# Minibinder substitutions against a Spirochaetota glutaredoxin

Target, glutaredoxin from Spirochaetota: MNFADLPFERKIGQKSDRNIVVYALSTCGFCKKAMSFLDEEGFSYSYIHVDKIPLETKNELKKELKEKFNENVAFPFAIFDDQEHLVGFIRPDWERTLGLEKR

Starting binder: SEELEEEIEKNLKLMRKALKYLKKRAYDKEYRDAYIQLRSLLRQYKRLVRRGDTDKSVREDIMNQAQWIARRYMNQ

This is the structural model for those sequences.
Amino acid sequence: MNFADLPFERKIGQKSDRNIVVYALSTCGFCKKAMSFLDEEGFSYSYIHVDKIPLETKNELKKELKEKFNENVAFPFAIFDDQEHLVGFIRPDWERTLGLEKR
Amino acid sequence: SEELEEEIEKNLKLMRKALKYLKKRAYDKEYRDAYIQLRSLLRQYKRLVRRGDTDKSVREDIMNQAQWIARRYMNQ
Repeated sequence: MNFADLPFERKIGQKSDRNIVVYALSTCGFCKKAMSFLDEEGFSYSYIHVDKIPLETKNELKKELKEKFNENVAFPFAIFDDQEHLVGFIRPDWERTLGLEKR
Repeated sequence: SEELEEEIEKNLKLMRKALKYLKKRAYDKEYRDAYIQLRSLLRQYKRLVRRGDTDKSVREDIMNQAQWIARRYMNQ
């Protein structure tokens, strides 16, 4: 499946230097926390609620994510620059990945 | 089916055990957030069971989320 055809939504912030993609469930509290964090920090990102796409598409997507990242899919499943990934929302991990460590 | 009922009972036991563990530690904000998320997952799962809903994909999503929470906060 070509991921570019999925109905991603776009959020625009002042920081667009990273390609951030968030796979989410619409009722997931961790997903809301992660995207609120991105909003607060001013990052641009794309997201999709996988519980709102056809079941066959959802299953194919989960299979491809699991294979590409060697990771059981749980949400949010976030991909950074098509290479790094994070699962769930652990604020220090997100801060480190996005270069927000204090200096 | 009998296999489905056993799966459901095993999954409920896992989530309840994890929920009890997290509740004791909910004075810490990260553990409290995890507790709230897992409690919501348990409620969703029980609703599916009561309605006779056997949608495997939804059950799998709930259990993957619950297992992720348990691994992150109970077995570190």

All structures and binding effects described here were computed, and none was measured.

## Gln37Tyr

The first mutant replaced Gln37 in the binder's second helix, which packed against target Gly29 and Phe30 and hydrogen-bonded to the Gly29 backbone. The substitution was predicted to be neutral and was not kept. Tyrosine lost the hydrogen bond and lay against target Cys28 and Phe30. That packing, with a new salt bridge from binder Glu60 to target Lys62, may have offset the loss.

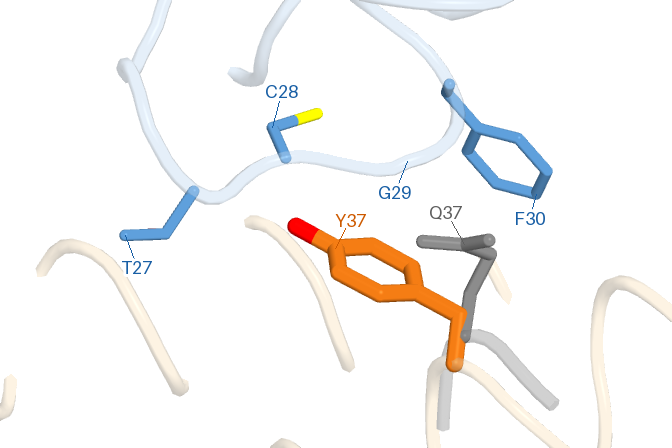
Gln37Tyr beside target Thr27, Cys28, Gly29 and Phe30, with the old side chain gray, the new one orange and target residues blue. Only one of the repeated predictions is pictured each time, with dashes for its possible hydrogen bonds; the discussion ignores those that don't recur across predictions.

## Ala70Val and Arg71Asp

Neither Ala70 nor Arg71, in the binder's third helix, had a steady target contact. The pair came out ahead in the prediction and became the best design so far. The new residues also made no steady contact, and binder Gln37 stopped packing on target Gly29, so the contacts did not explain the gain.

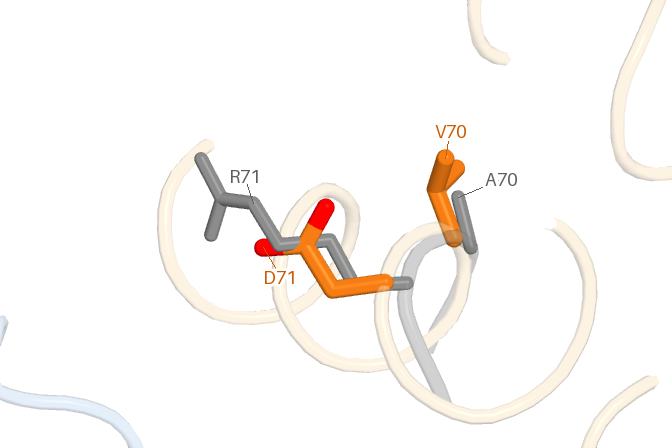
Ala70Val and Arg71Asp, with no target residue near enough to draw.

## Trp68Phe and Arg72Lys

In the third helix, binder Trp68 packed against target Phe30, Ala74, Val87, Gly88 and Ile90, while Arg72 rested on Ile90. Replacing both was predicted to be strongly deleterious, and the mutant was dropped. It could not be placed on the target with confidence. A smaller ring may have covered this nonpolar patch poorly, although the lysine could also have contributed.

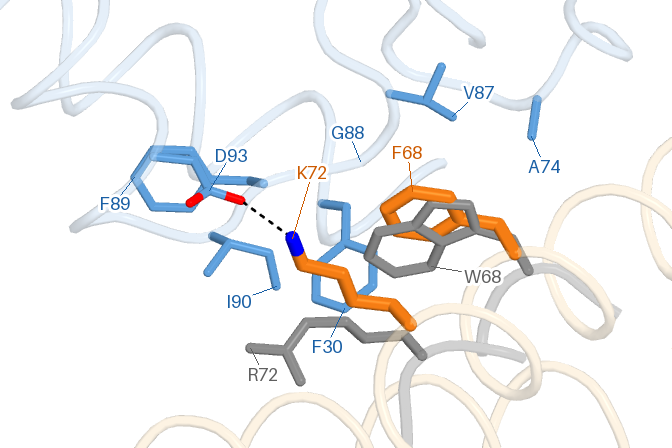
Trp68Phe and Arg72Lys near target Phe30, Ala74, Val87, Gly88 and Ile90.

## Tyr73Ile

Binder Tyr73, further along the third helix, only grazed target Ile90. The calculation was indifferent to isoleucine, so tyrosine stayed. Ile73 packed on Ile90 and binder Gln37 regained its packing on target Gly29, but these contacts apparently added little.

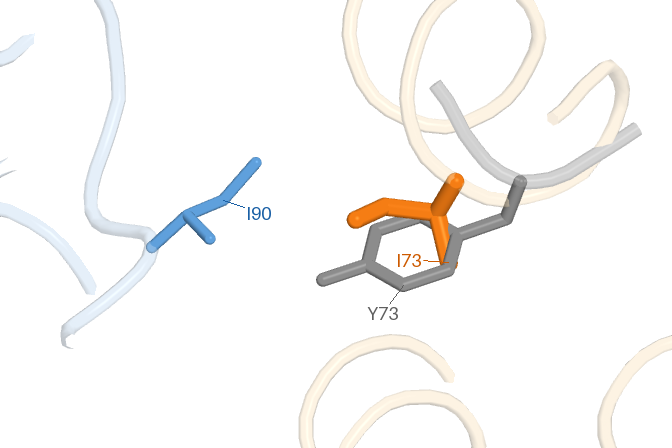
Tyr73Ile beside target Ile90.

## Ser57Trp and Asp61Tyr

Early in the third helix, binder Ser57 hydrogen-bonded to target Lys58, and Asp61 formed salt bridges with target Lys58 and Lys62. The double substitution gave a large predicted loss and was discarded. No reliable bound structure emerged. Bulky aromatics probably suited these lysines poorly, removing a complementary charge and perhaps crowding the site.

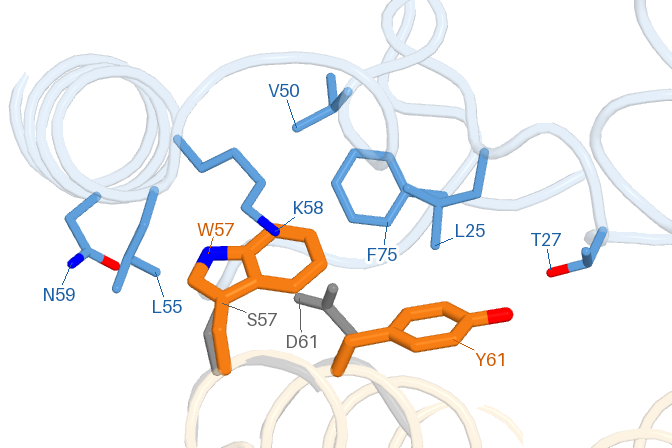
Ser57Trp and Asp61Tyr near target Leu25, Leu55, Lys58 and Phe75.

## Gln65Leu and Arg72Trp

Binder Gln65, midway along the third helix, packed on target Phe75 and hydrogen-bonded to its backbone, while Arg72 lay against target Ile90. This mutant was strongly disfavored by the calculation and set aside. Trp72 still packed on Ile90, but Leu65 only brushed target Cys28, Phe30, Ala74 and Phe75, and binder Trp68 lost its packing on Ala74. Leucine's inability to make the hydrogen bond was a plausible cause, though not separable from the effect of Trp72.

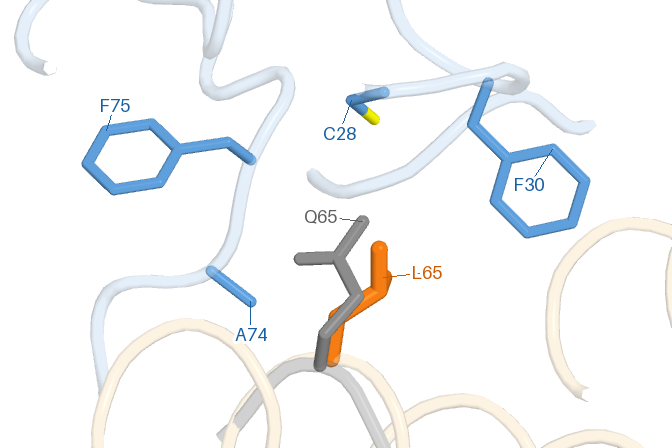
Gln65Leu among target Cys28, Phe30, Ala74 and Phe75.

## Trp68Val

Here binder Trp68, which spanned the target patch from Phe30 to Ile90, was replaced alone. The predicted effect was strongly negative, and tryptophan was retained. Valine made only glancing contact with target Ala74, Val87 and Gly88, and binder Gln37 lost its hydrogen bond to target Gly29. New packing of binder Asp61 on target Phe75 and binder Asn64 on target Ala74 did not compensate. The patch seemed to need the broad indole ring.

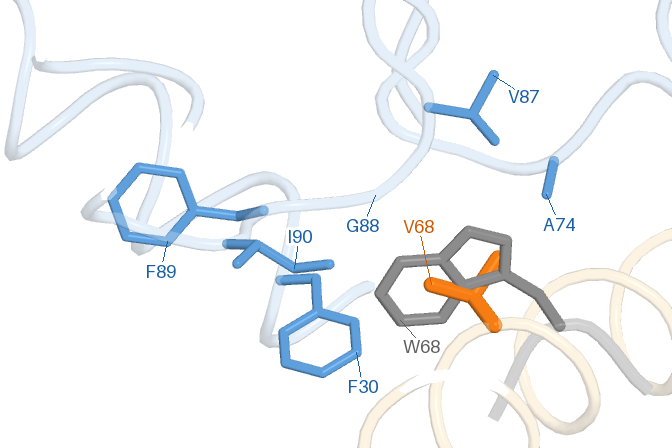
Trp68Val facing target Phe30, Ala74, Val87, Gly88 and Ile90.

## Gln65Asn

This substitution shortened binder Gln65, the hydrogen-bond partner of the target Phe75 backbone, by one methylene. It was predicted to be beneficial and was carried forward. Asparagine kept both the bond and the packing on Phe75. Binder Gln37 gained packing on target Gly29 and a hydrogen bond to the target Phe30 backbone, and binder Gln44 bonded to the backbone of target Thr27. The shorter amide may have let the second helix settle closer.

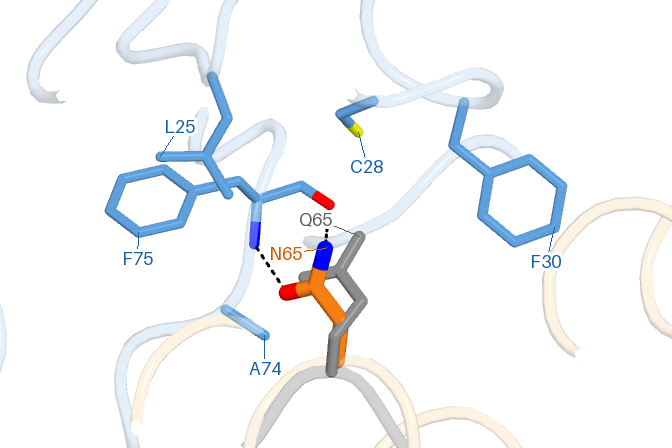
Gln65Asn near target Leu25, Cys28, Phe30, Ala74 and Phe75.

## Gln37Glu and Asn64Asp

Binder Gln37 now packed on target Gly29 and Phe30 and hydrogen-bonded to both backbones, whereas Asn64, in the third helix, lightly touched target Lys62, Val73 and Ala74. Converting both amides to acids brought a predicted gain and a new best design so far. Glu37 kept the glutamine's contacts, and Asp64 formed a salt bridge with Lys62. Target Gly29 and Phe30 lie at the start of a helix, where free backbone NH groups generally suit a carboxylate. This mutant alone could not assign the gain to either substitution.

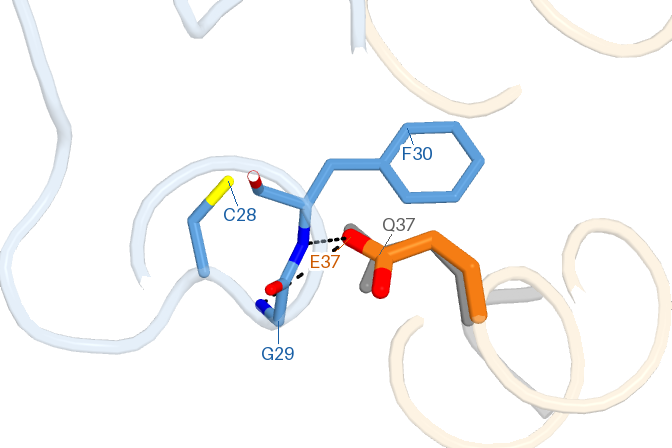
Gln37Glu beside target Cys28, Gly29 and Phe30.

## Asp64Met and Ile69Phe

Binder Asp64 paired with target Lys62, and Ile69 packed on target Phe30. With both replaced, the design came out behind in the prediction and was not pursued. Met64 traded the salt bridge for packing on target Asn72, while Phe69 still lay against Phe30. Either larger side chain may have fitted less well.

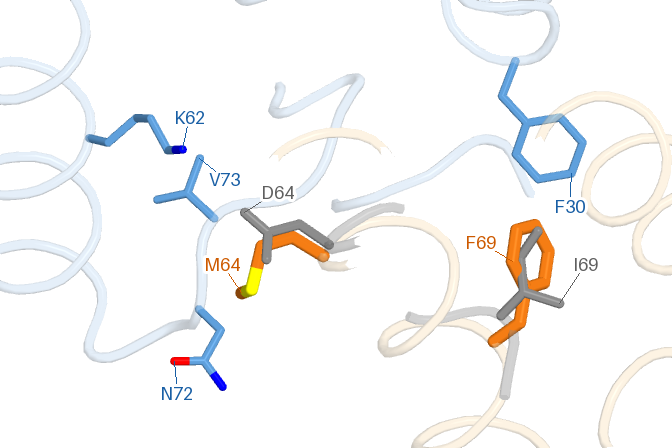
Asp64Met and Ile69Phe near target Phe30, Lys62, Asn72 and Val73.

## Tyr73Phe

This mutant removed the hydroxyl from binder Tyr73, which had only marginal contact with target Ile90. It was favored by the calculation and became the best design so far. Phe73 packed on Ile90, and binder Glu30 gained packing on target Pro92. Since isoleucine had also reached Ile90 without a predicted benefit, the flat, nonpolar ring may have mattered more than contact alone.

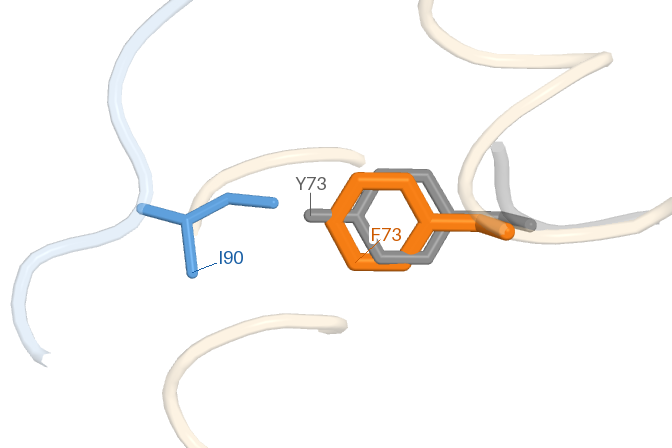
Tyr73Phe beside target Ile90.

## Glu37Tyr

Tyrosine returned to binder position 37, this time replacing the glutamate that hydrogen-bonded to the backbones of target Gly29 and Phe30. The result was a large predicted loss, so Glu37 stayed. Tyr37 packed on target Cys28, Gly29 and Phe30 without those bonds, and binder Ile69 lost its packing on Phe30. Tyrosine had been neutral in the starting design, probably because the glutamine there was less well anchored and left less to lose.

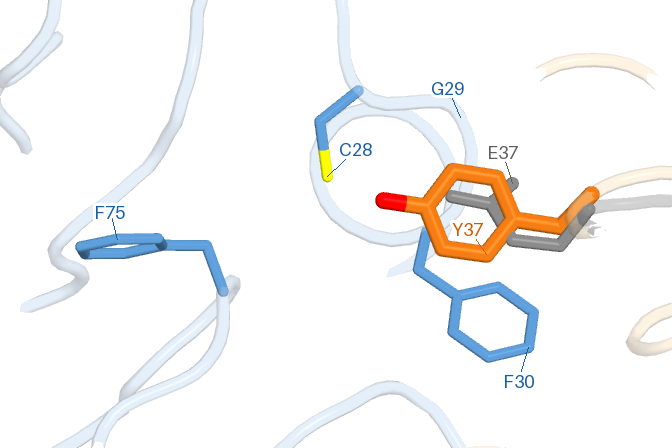
Glu37Tyr near target Cys28, Gly29, Phe30 and Phe75.

## Glu30Pro and Phe73Arg

Binder Glu30, in the second helix, packed on target Ile90 and Pro92, and Phe73 also rested on Ile90. The predicted effect of changing both was negative, and neither substitution was kept. Pro30 had no steady contact, Arg73 scarcely reached Ile90, and binder Lys29 came close to the like-charged target Lys33. Lost packing, that repulsion or helix distortion by proline could each have contributed.

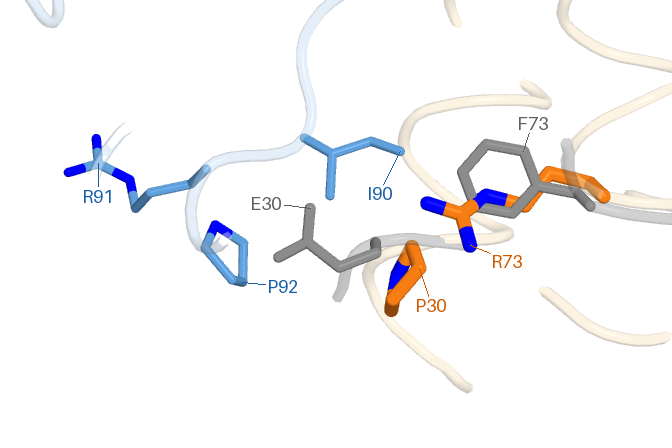
Glu30Pro and Phe73Arg near target Ile90, Arg91 and Pro92.

## Glu37Val and Asn65Gln

Both original binder residues hydrogen-bonded to the target backbone, Glu37 at Gly29 and Phe30, and Asn65 at Phe75. The mutant was disfavored by the calculation and dropped. Val37 kept only the packing, Gln65 shifted onto target Cys28, and binder Ser57 picked up packing on target Leu55. The missing hydrogen bonds were the likely cost, consistent with earlier mutants at both positions.

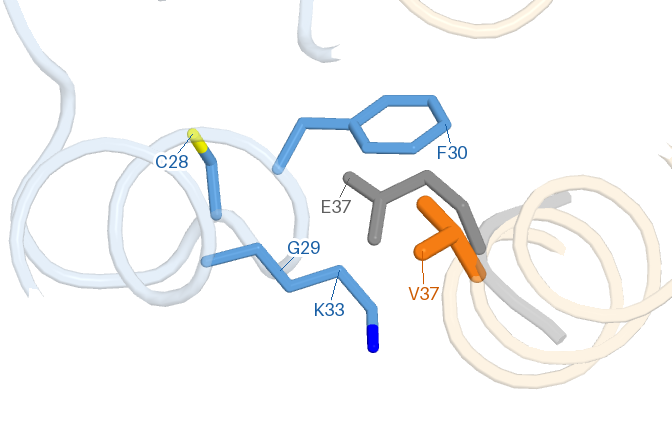
Glu37Val near target Cys28, Gly29, Phe30 and Lys33.

## Val58Glu and Ala66Val

Binder Val58 and Ala66, both in the third helix, had no steady target contact. Their replacement came out level in the prediction and was not adopted. The new side chains made no steady contact either, which probably explained the tolerance.

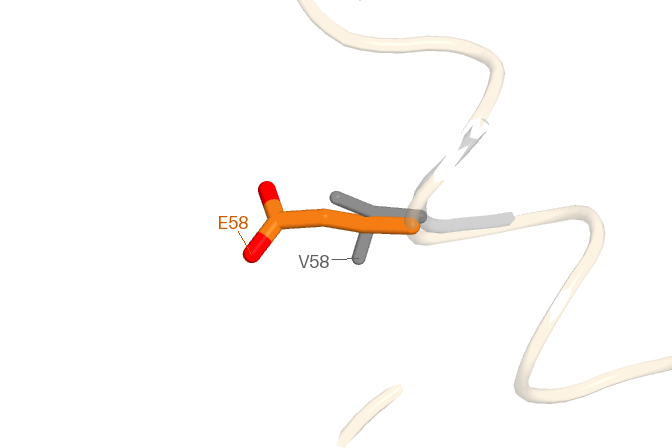
Val58Glu, with no target residue near enough to draw.

## Glu30Asn

Binder Glu30, packed against target Ile90 and Pro92, was replaced alone. The predicted effect was negligible, and glutamate remained. Asn30 only skimmed target Ile90, Arg91 and Pro92, suggesting that the glutamate's packing and charge contributed little.

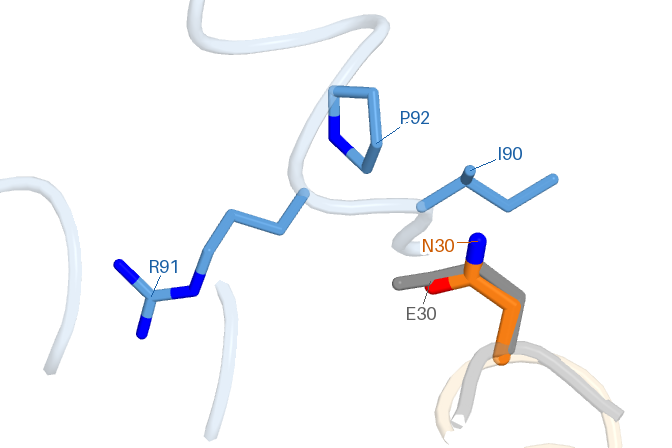
Glu30Asn beside target Ile90, Arg91 and Pro92.

## Asp64Asn

This substitution restored the original amide in place of binder Asp64, the salt-bridge partner of target Lys62. It was predicted to be neutral, and the best design so far was unchanged. Asn64 lost the bridge and just touched target Lys62, Val73 and Ala74. The bridge thus appeared dispensable, pointing to Glu37 as the likelier source of the earlier joint gain.

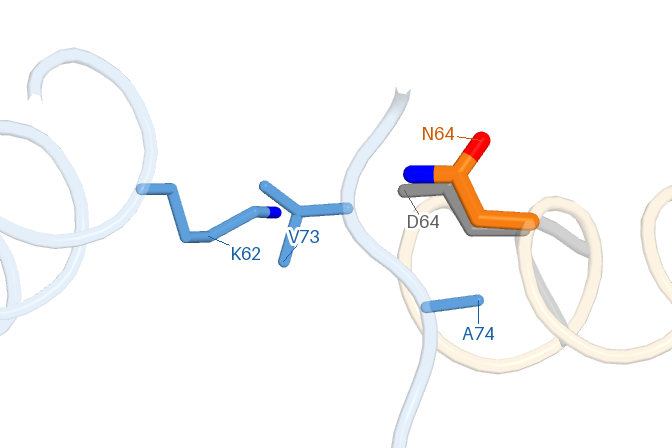
Asp64Asn near target Lys62, Val73 and Ala74.

## Final design

The best design overall carried Gln37Glu, Asn64Asp, Gln65Asn, Ala70Val, Arg71Asp and Tyr73Phe. It came out far ahead of the starting binder in the prediction, with a confidently modelled interface.

Final binder: SEELEEEIEKNLKLMRKALKYLKKRAYDKEYRDAYIELRSLLRQYKRLVRRGDTDKSVREDIMDNAQWIVDRFMNQ

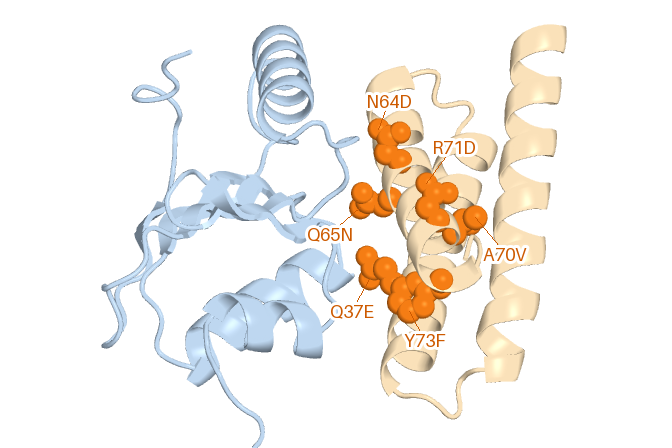
The final complex, with the target pale blue, the binder pale orange and side chains that differ from the start as orange spheres.

## What the target wants from a binder

The predictions favored a broad aromatic, tryptophan, at binder position 68 to cover target Phe30, Ala74, Val87, Gly88 and Ile90, with nonpolar phenylalanine at binder position 73 against Ile90. They also favored hydrogen bonds to the target backbone, from a glutamate at binder position 37 to Gly29 and Phe30, and from a short amide at binder position 65 to Phe75. Small polar or acidic residues at binder positions 57 and 61 suited target Lys58 and Lys62, though these positions were only changed together. Asparagine was tolerated at binder positions 30 and 64.

The calculations argued against shrinking binder Trp68, placing bulky aromatics opposite the target lysines, and trading backbone hydrogen bonds for packing alone.